The surface that this antibody Fv covers on its target, the flagellar protein FliT from Bacillaceae, is mostly helical, with hydrophobic side chains lying among charged and polar ones and a few loop residues alongside.

Target sequence: MNRLEAFSQTTKKLHELLQQQQNAEDRDEMIASINILIEKRAHLLTQIEPPFTEEEKKTGEELIPVNKEIQEMLSALFDQVKKDVKTVRQQKTTNTKYTNPYKNLSNYDGMFLDHKK

Starting binder: VH: QVQLVESGGGVVRPGRSLRLSCAASGFTAIFDEENWVRQAPGKGLEWVAYILDGKSVKYYRDSVKGRFTISRDDSKNTLYLQMNSLRTEDTAVYYCARFLWGFDSETNKYYRKDVWGLGTTVTVSS VL: DIVMTQSPLSLSVTPGEPASISCRSSQSLVLLLGVSFLDWYLQKPGHSPQLLIYLVSKRASGVPDRFSGSGSGTEYTLKISRVEAEDVGVYYCMQLRQPPYTFGQGTKLEIK

Computed backbone of the complex, before any changes:
Amino acid sequence: MNRLEAFSQTTKKLHELLQQQQNAEDRDEMIASINILIEKRAHLLTQIEPPFTEEEKKTGEELIPVNKEIQEMLSALFDQVKKDVKTVRQQKTTNTKYTNPYKNLSNYDGMFLDHKK
Amino acid sequence: QVQLVESGGGVVRPGRSLRLSCAASGFTAIFDEENWVRQAPGKGLEWVAYILDGKSVKYYRDSVKGRFTISRDDSKNTLYLQMNSLRTEDTAVYYCARFLWGFDSETNKYYRKDVWGLGTTVTVSS
Amino acid sequence: DIVMTQSPLSLSVTPGEPASISCRSSQSLVLLLGVSFLDWYLQKPGHSPQLLIYLVSKRASGVPDRFSGSGSGTEYTLKISRVEAEDVGVYYCMQLRQPPYTFGQGTKLEIK
């Protein structure tokens, strides 16, 4: 049994979702969907710990470039939302704080990078 | 849109067990939280448990943890709640509910949908 | 657990008049990118709960535009601009920020 299978599927779904063009009308729904997938990924990783099988190491290594793309797309989304909030803030006085989603992703990449040749 | 149908409620004495079932059809969604929510007679709504994507992640409210088990049989497309060591405080109408978060490729829009069952009654009394 | 506190618990309204229901959470419901996981439900007498508002202010499909939601952080409000007879029931706020998911106590709305 590959303990990373659900994590891999969730990661690929998150990646696919982030490739969709956002619209202002449904951006909050998109963000909610992203939050849910990030939280699911974090929960799945709590169920996985060393030692890893060779199949699990292969799965984890294959996800590293996908995770990097996800991090880049999340950074871009975060920057765009910050710009939109700044514009709305000048029209409506709001004081909303935003959570950084990158923390959970970077820890998991390092888990697999430690198994270099 | 398919409606959820619960079954398995009844009248039992404290300490006994019941298994609730919730028959559902599949939905295409990014994220599918399958929940049990209960309502004691004359009281408000109380969340009981959920299961995500059929198996991977389960959560329970503290008062049922260790006594109740949520599960899903994908071959029957059915959600279950196994209730052991029942107490009088567990008396309620039990609803199954699916909280769907998805993307509709025809409209190119993200969405939220809820699907709720009609409820099944569990009475725990001496 | 996040405690949800509704006010008032009972509300009697003349048809055509506005109504307002408050919901307070014991901690912030804001998560990623400023999105708050706060929903509103209506349970009509003898019926299952139905979703009215999700993510603070988004109306569910088929919900009339006289229903609106607002708020952030720990303070949220549901407003009905003109109450109608079919609006009778019990209104609940619910947080989906983190399990265990929790509801407010409910607000019973009646017609005078």

All structures and outcomes here are computed rather than measured, with each effect drawn from a comparison of predicted interfaces. Residues are numbered sequentially along each chain, not by an antibody scheme. Each variant is built on and compared with the template, the best design so far, which is initially the starting binder.

The variant with heavy-chain F31->D and light-chain V35->W loses much of its predicted affinity. In the template, heavy-chain F31 rests on target I36 and L37, and light-chain V35 on target D28 and I31. The variant cannot be placed reliably, so its contacts are unknown. A carboxylate facing hydrophobic side chains could be responsible, as could an indole in a space that fits valine.

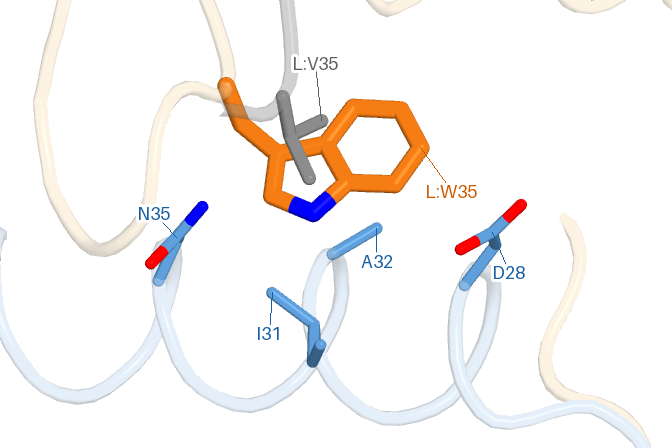
Light-chain V35->W is shown near target D28, I31, A32 and N35, with the old side chain gray, the new one orange and the target's residues blue. Each close-up shows one of several predicted models, with close polar atoms joined by dashes; the description keeps to bonds found in a majority of the models.

Introduced into the template, heavy-chain I30->L and light-chain L55->W produce a large loss in predicted binding. Heavy-chain I30 lies against target K13, with a backbone hydrogen bond, while light-chain L55 meets target D28 and A32. No dependable complex emerges for the variant. Crowding by tryptophan is plausible, though the milder leucine substitution is not tested separately.

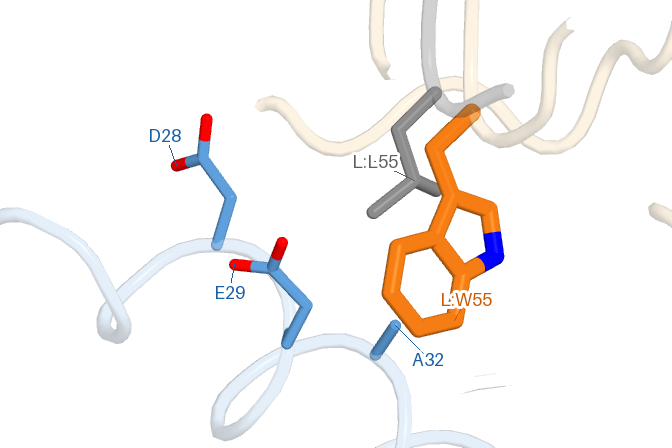
Light-chain L55->W is shown with target D28, E29 and A32.

For the binder carrying heavy-chain I30->W, F31->M and N108->H with light-chain L55->Y, the modelled association is strongly disfavored relative to the template. Larger rings replace the aliphatic side chains beside target K13, D28 and A32, and methionine replaces the ring on target I36 and L37. Heavy-chain N108 only grazes the target beforehand. Excess bulk may be the problem, but the new arrangement is too uncertain to confirm it.

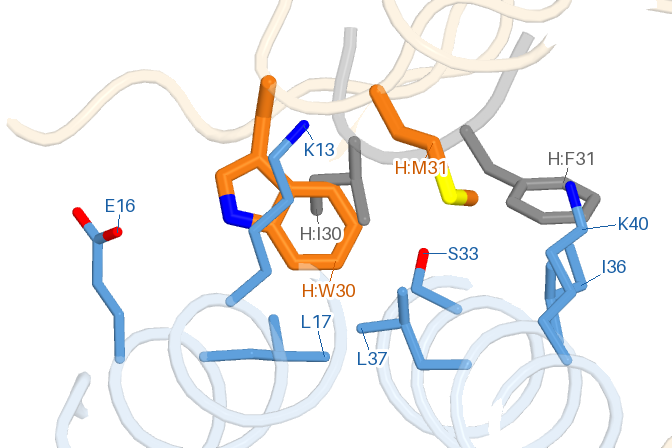
Heavy-chain I30->W and F31->M are shown with target K13, L17, I36 and L37.

The variant with heavy-chain Y110->N and light-chain L33->R suffers a large drop in predicted affinity. Heavy-chain Y110, in CDR-H3, spreads over target L17, Q20, D26, E29 and M30, and light-chain L33, in CDR-L1, sits among target I31, F78 and V81. With no trustworthy structure for the variant, chemistry suggests that asparagine covers too little surface, that arginine brings charge to a nonpolar patch, or both.

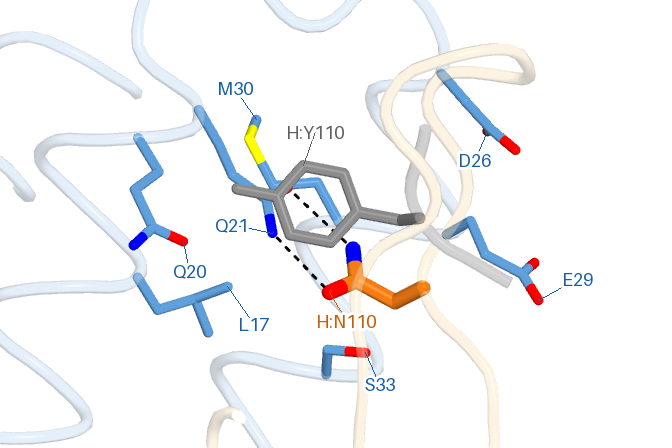
Heavy-chain Y110->N is shown with target L17, Q20, D26, E29 and M30.

Placed in the template, heavy-chain W101->L produces essentially no net change in predicted binding. Tryptophan touches target A32 and I36, whereas leucine touches target E29 and A32, and heavy-chain Y110 loses its hydrogen bond to the backbone of target L17. A smaller hydrophobic side chain appears adequate here, but it offers no advantage, so the template keeps tryptophan.

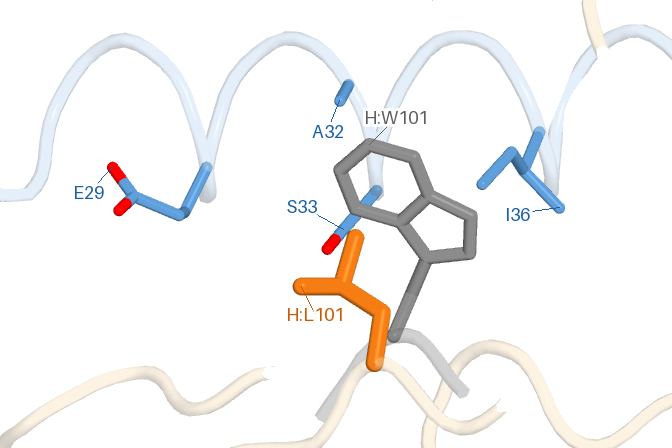
Heavy-chain W101->L is shown with target E29, A32, S33 and I36.

With heavy-chain I30->N and F31->K plus light-chain F37->V and L55->N, the computed association is heavily disfavored. Polar or charged groups replace hydrophobic side chains facing target K13, D28, A32, I36 and L37, and the light-chain F37 ring on target A32 and N35 is removed. The variant finds no convincing position, perhaps because so much nonpolar surface disappears at once.

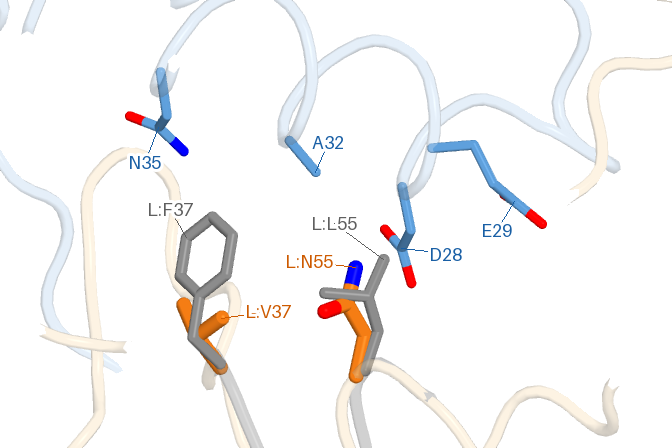
Light-chain L55->N and F37->V are overlaid on the template's pose, beside target D28, E29, A32 and N35.

The variant combining heavy-chain Y59->H and Y110->D with light-chain G34->L and F37->I is expected to lose a great deal of affinity. Heavy-chain Y59 and light-chain G34 are peripheral, but heavy-chain Y110 and light-chain F37 lie directly against the target. Aspartate could be repelled by target D26 and E29, although the new contacts are unresolved and no single substitution can be blamed.

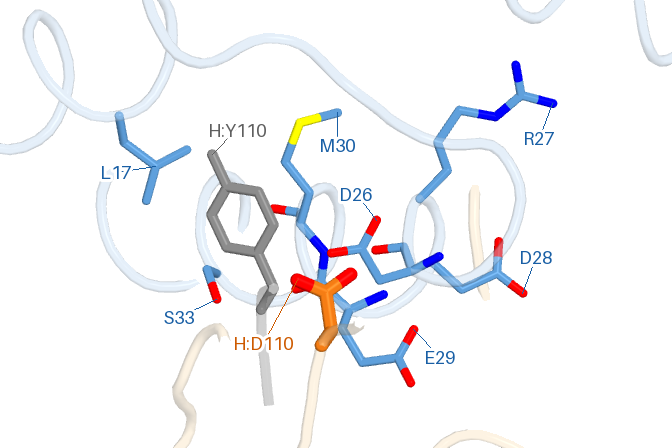
Heavy-chain Y110->D is overlaid on the template's pose, near target L17, D26, E29 and M30.

Introduced alone, heavy-chain F31->V produces a gain in predicted binding, and this variant becomes the template. Valine keeps the CDR-H1 contacts with target I36 and L37. Elsewhere, heavy-chain W101 reaches target E29, heavy-chain F103 leaves target Q20, and heavy-chain Y110 loses its hydrogen bond to the target L17 backbone. These changes do not clearly explain the gain; a compact, branched side chain may simply fit the helix better.

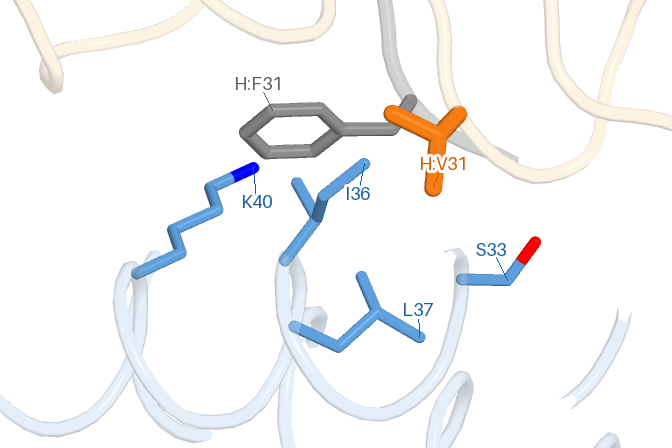
Heavy-chain F31->V is shown with target S33, I36, L37 and K40.

For the binder carrying heavy-chain Y110->N with light-chain L32->V, G34->V and K58->N, predicted association is far less favorable than for the template. Besides the broad tyrosine contact, the template has light-chain L32 against target P101 and a salt bridge from light-chain K58 to target E29. Shorter side chains probably give up some of this, and asparagine cannot form the bridge, but the variant's geometry remains uncertain.

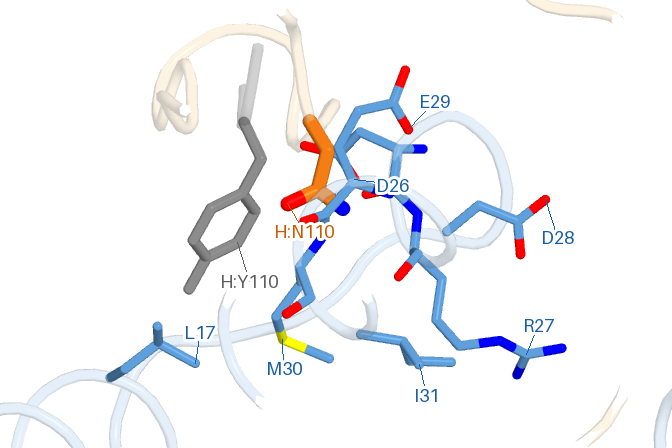
Heavy-chain Y110->N is overlaid on the template's pose, near target L17, D26, E29 and M30.

The variant with heavy-chain D53->L and W101->M and light-chain G34->S and L55->F falls steeply in computed affinity. Heavy-chain D53, in CDR-H2, forms salt bridges with target K13 and K40, which leucine cannot replace. That is a likely cost, though the side chains around target A32 also change and there is no reliable complex to inspect.

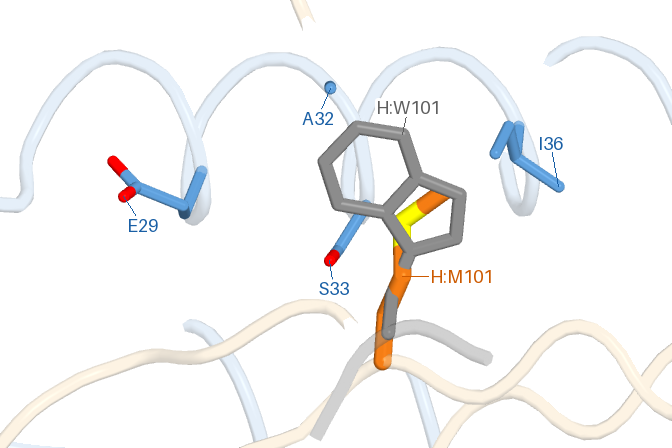
Heavy-chain W101->M is shown with target E29, A32, S33 and I36.

Added to the template, heavy-chain K109->R and light-chain L33->F produce a gain in modelled binding, and both are carried forward. Arginine preserves the salt bridge to target E25 and also lies against that residue. Phenylalanine retains leucine's contacts with target I31, L77 and F78 and extends to L74, V81 and P101, while neighboring light-chain L32 picks up target I38. The ring plausibly fills this hydrophobic patch more completely, but either substitution may contribute.

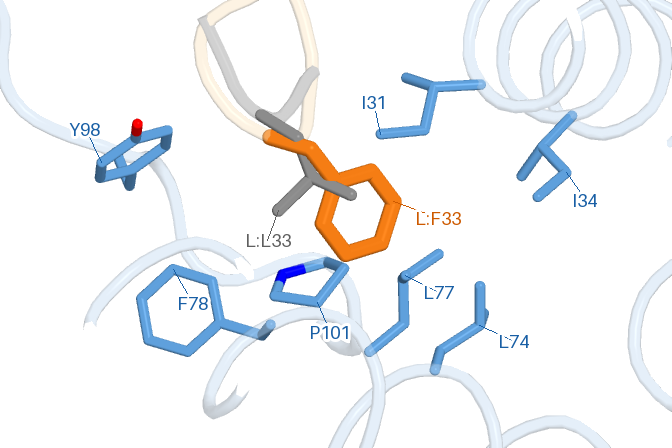
Light-chain L33->F is shown with target I31, L74, L77, F78 and P101.

With heavy-chain Y110->F and light-chain Y54->F, the predicted association is disfavored relative to the template. Both rings stay on the target, but their hydroxyls are gone, along with the hydrogen bonds from heavy-chain Y110 to target Q20 and from the light-chain framework residue Y54 to target E29. Heavy-chain R109 also loses its close packing with target E25. The result suggests that at least one hydroxyl adds something the ring alone cannot.

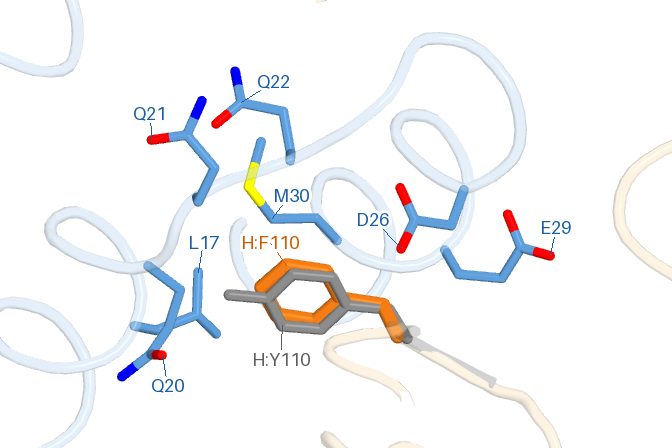
Heavy-chain Y110->F is shown near target L17, Q20, D26, E29 and M30, with the template overlaid on the variant's pose.

The variant with heavy-chain E33->I and S56->P and light-chain L31->K and F33->Y gains predicted affinity and becomes the template. Light-chain K31 stays against target N35 and adds a salt bridge to target E39. Light-chain Y33 keeps the hydrophobic patch, apart from target P101, and hydrogen-bonds to the backbone of target L74. Heavy-chain P56 settles on target L44, which serine only brushed, while heavy-chain position 33 remains marginal.

Elsewhere, heavy-chain D53 gains a backbone hydrogen bond to target K40, heavy-chain Y59 lets go of target H43, and heavy-chain R109 packs less closely with target E25. The new polar pairings may outweigh these losses, but the four contributions cannot be separated.

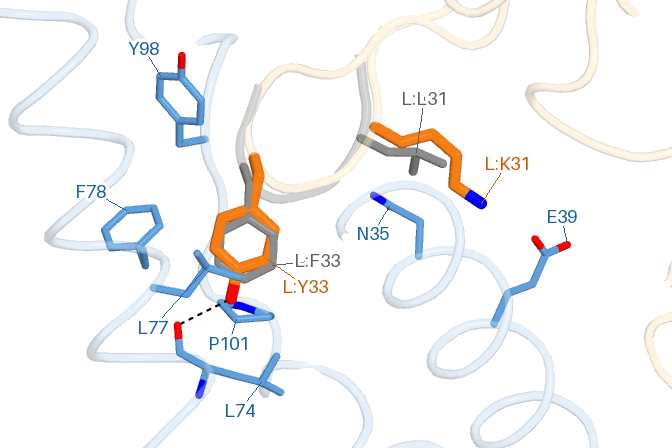
Light-chain F33->Y and L31->K are shown with target N35, E39, L74, L77 and F78.

Introduced into this template, heavy-chain D53->V and Y111->S produce a large loss in predicted binding. Valine cannot maintain the salt bridges to target K13 and K40, and the variant has no well-defined placement. Lost charge pairing is the simplest explanation, although heavy-chain Y111, which only skims target E29, might help shape CDR-H3.

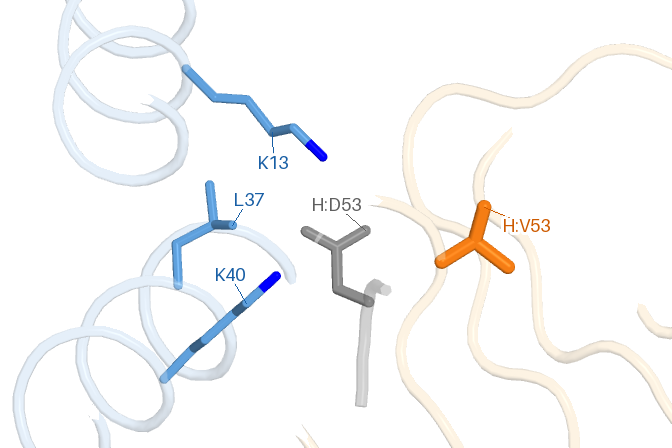
Heavy-chain D53->V is overlaid on the template's pose, beside target K13, L37 and K40.

For the binder carrying heavy-chain V31->L and light-chain F37->I, the modelled association is strongly disfavored. Leucine touches target S33, I36 and L37 just as valine does. Isoleucine, however, hardly reaches target A32, where phenylalanine covers A32, N35 and I36. Target E29 also loses contact with heavy-chain Y110 and gains it with light-chain L55. The missing ring seems the likelier cause, though leucine's different shape may matter too.

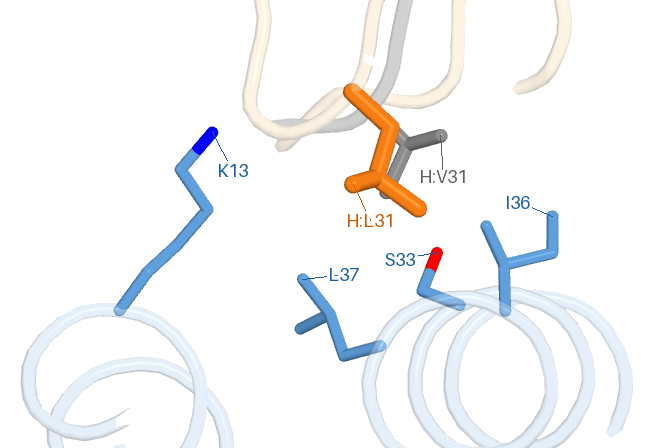
Heavy-chain V31->L is shown with target K13, S33, I36 and L37.

The best design of the series carries heavy-chain F31->V, E33->I, S56->P and K109->R with light-chain L31->K and L33->Y. It ranks far above the starting binder in predicted binding, and its interface is modelled with confidence.

Final binder: VH: QVQLVESGGGVVRPGRSLRLSCAASGFTAIVDIENWVRQAPGKGLEWVAYILDGKPVKYYRDSVKGRFTISRDDSKNTLYLQMNSLRTEDTAVYYCARFLWGFDSETNRYYRKDVWGLGTTVTVSS VL: DIVMTQSPLSLSVTPGEPASISCRSSQSLVKLYGVSFLDWYLQKPGHSPQLLIYLVSKRASGVPDRFSGSGSGTEYTLKISRVEAEDVGVYYCMQLRQPPYTFGQGTKLEIK

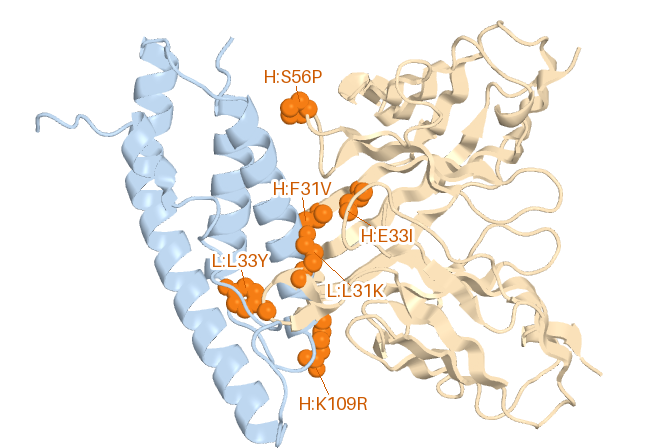
The whole final complex is shown with the target pale blue, the binder pale orange and the side chains that differ from the start as orange spheres.

Against FliT, the predictions favor hydrophobic side chains sized to their sites. Valine is preferred to phenylalanine at heavy-chain 31, facing target I36 and L37, and this is the only gain traced to a single substitution. The better designs have an aromatic ring at light-chain 33, among target I31, L74, L77, F78 and V81, and keep phenylalanine at light-chain 37, over target A32, N35 and I36. Heavy-chain 101 accepts tryptophan or leucine, at least in the starting binder.

Around these contacts, the predictions favor tyrosines that both pack and hydrogen-bond, at heavy-chain 110 and light-chain 54. They also favor complementary charges: aspartate at heavy-chain 53 for target K13 and K40, and basic side chains at heavy-chain 109, light-chain 58 and light-chain 31 for target E25, E29 and E39, respectively.

The changes to avoid are less certain, because each appears only in combination. The predictions disfavor variants that neutralize heavy-chain D53, shrink heavy-chain Y110 or light-chain F37, put charge at heavy-chain 31 or light-chain 33, or replace light-chain L55 with an aromatic or polar side chain.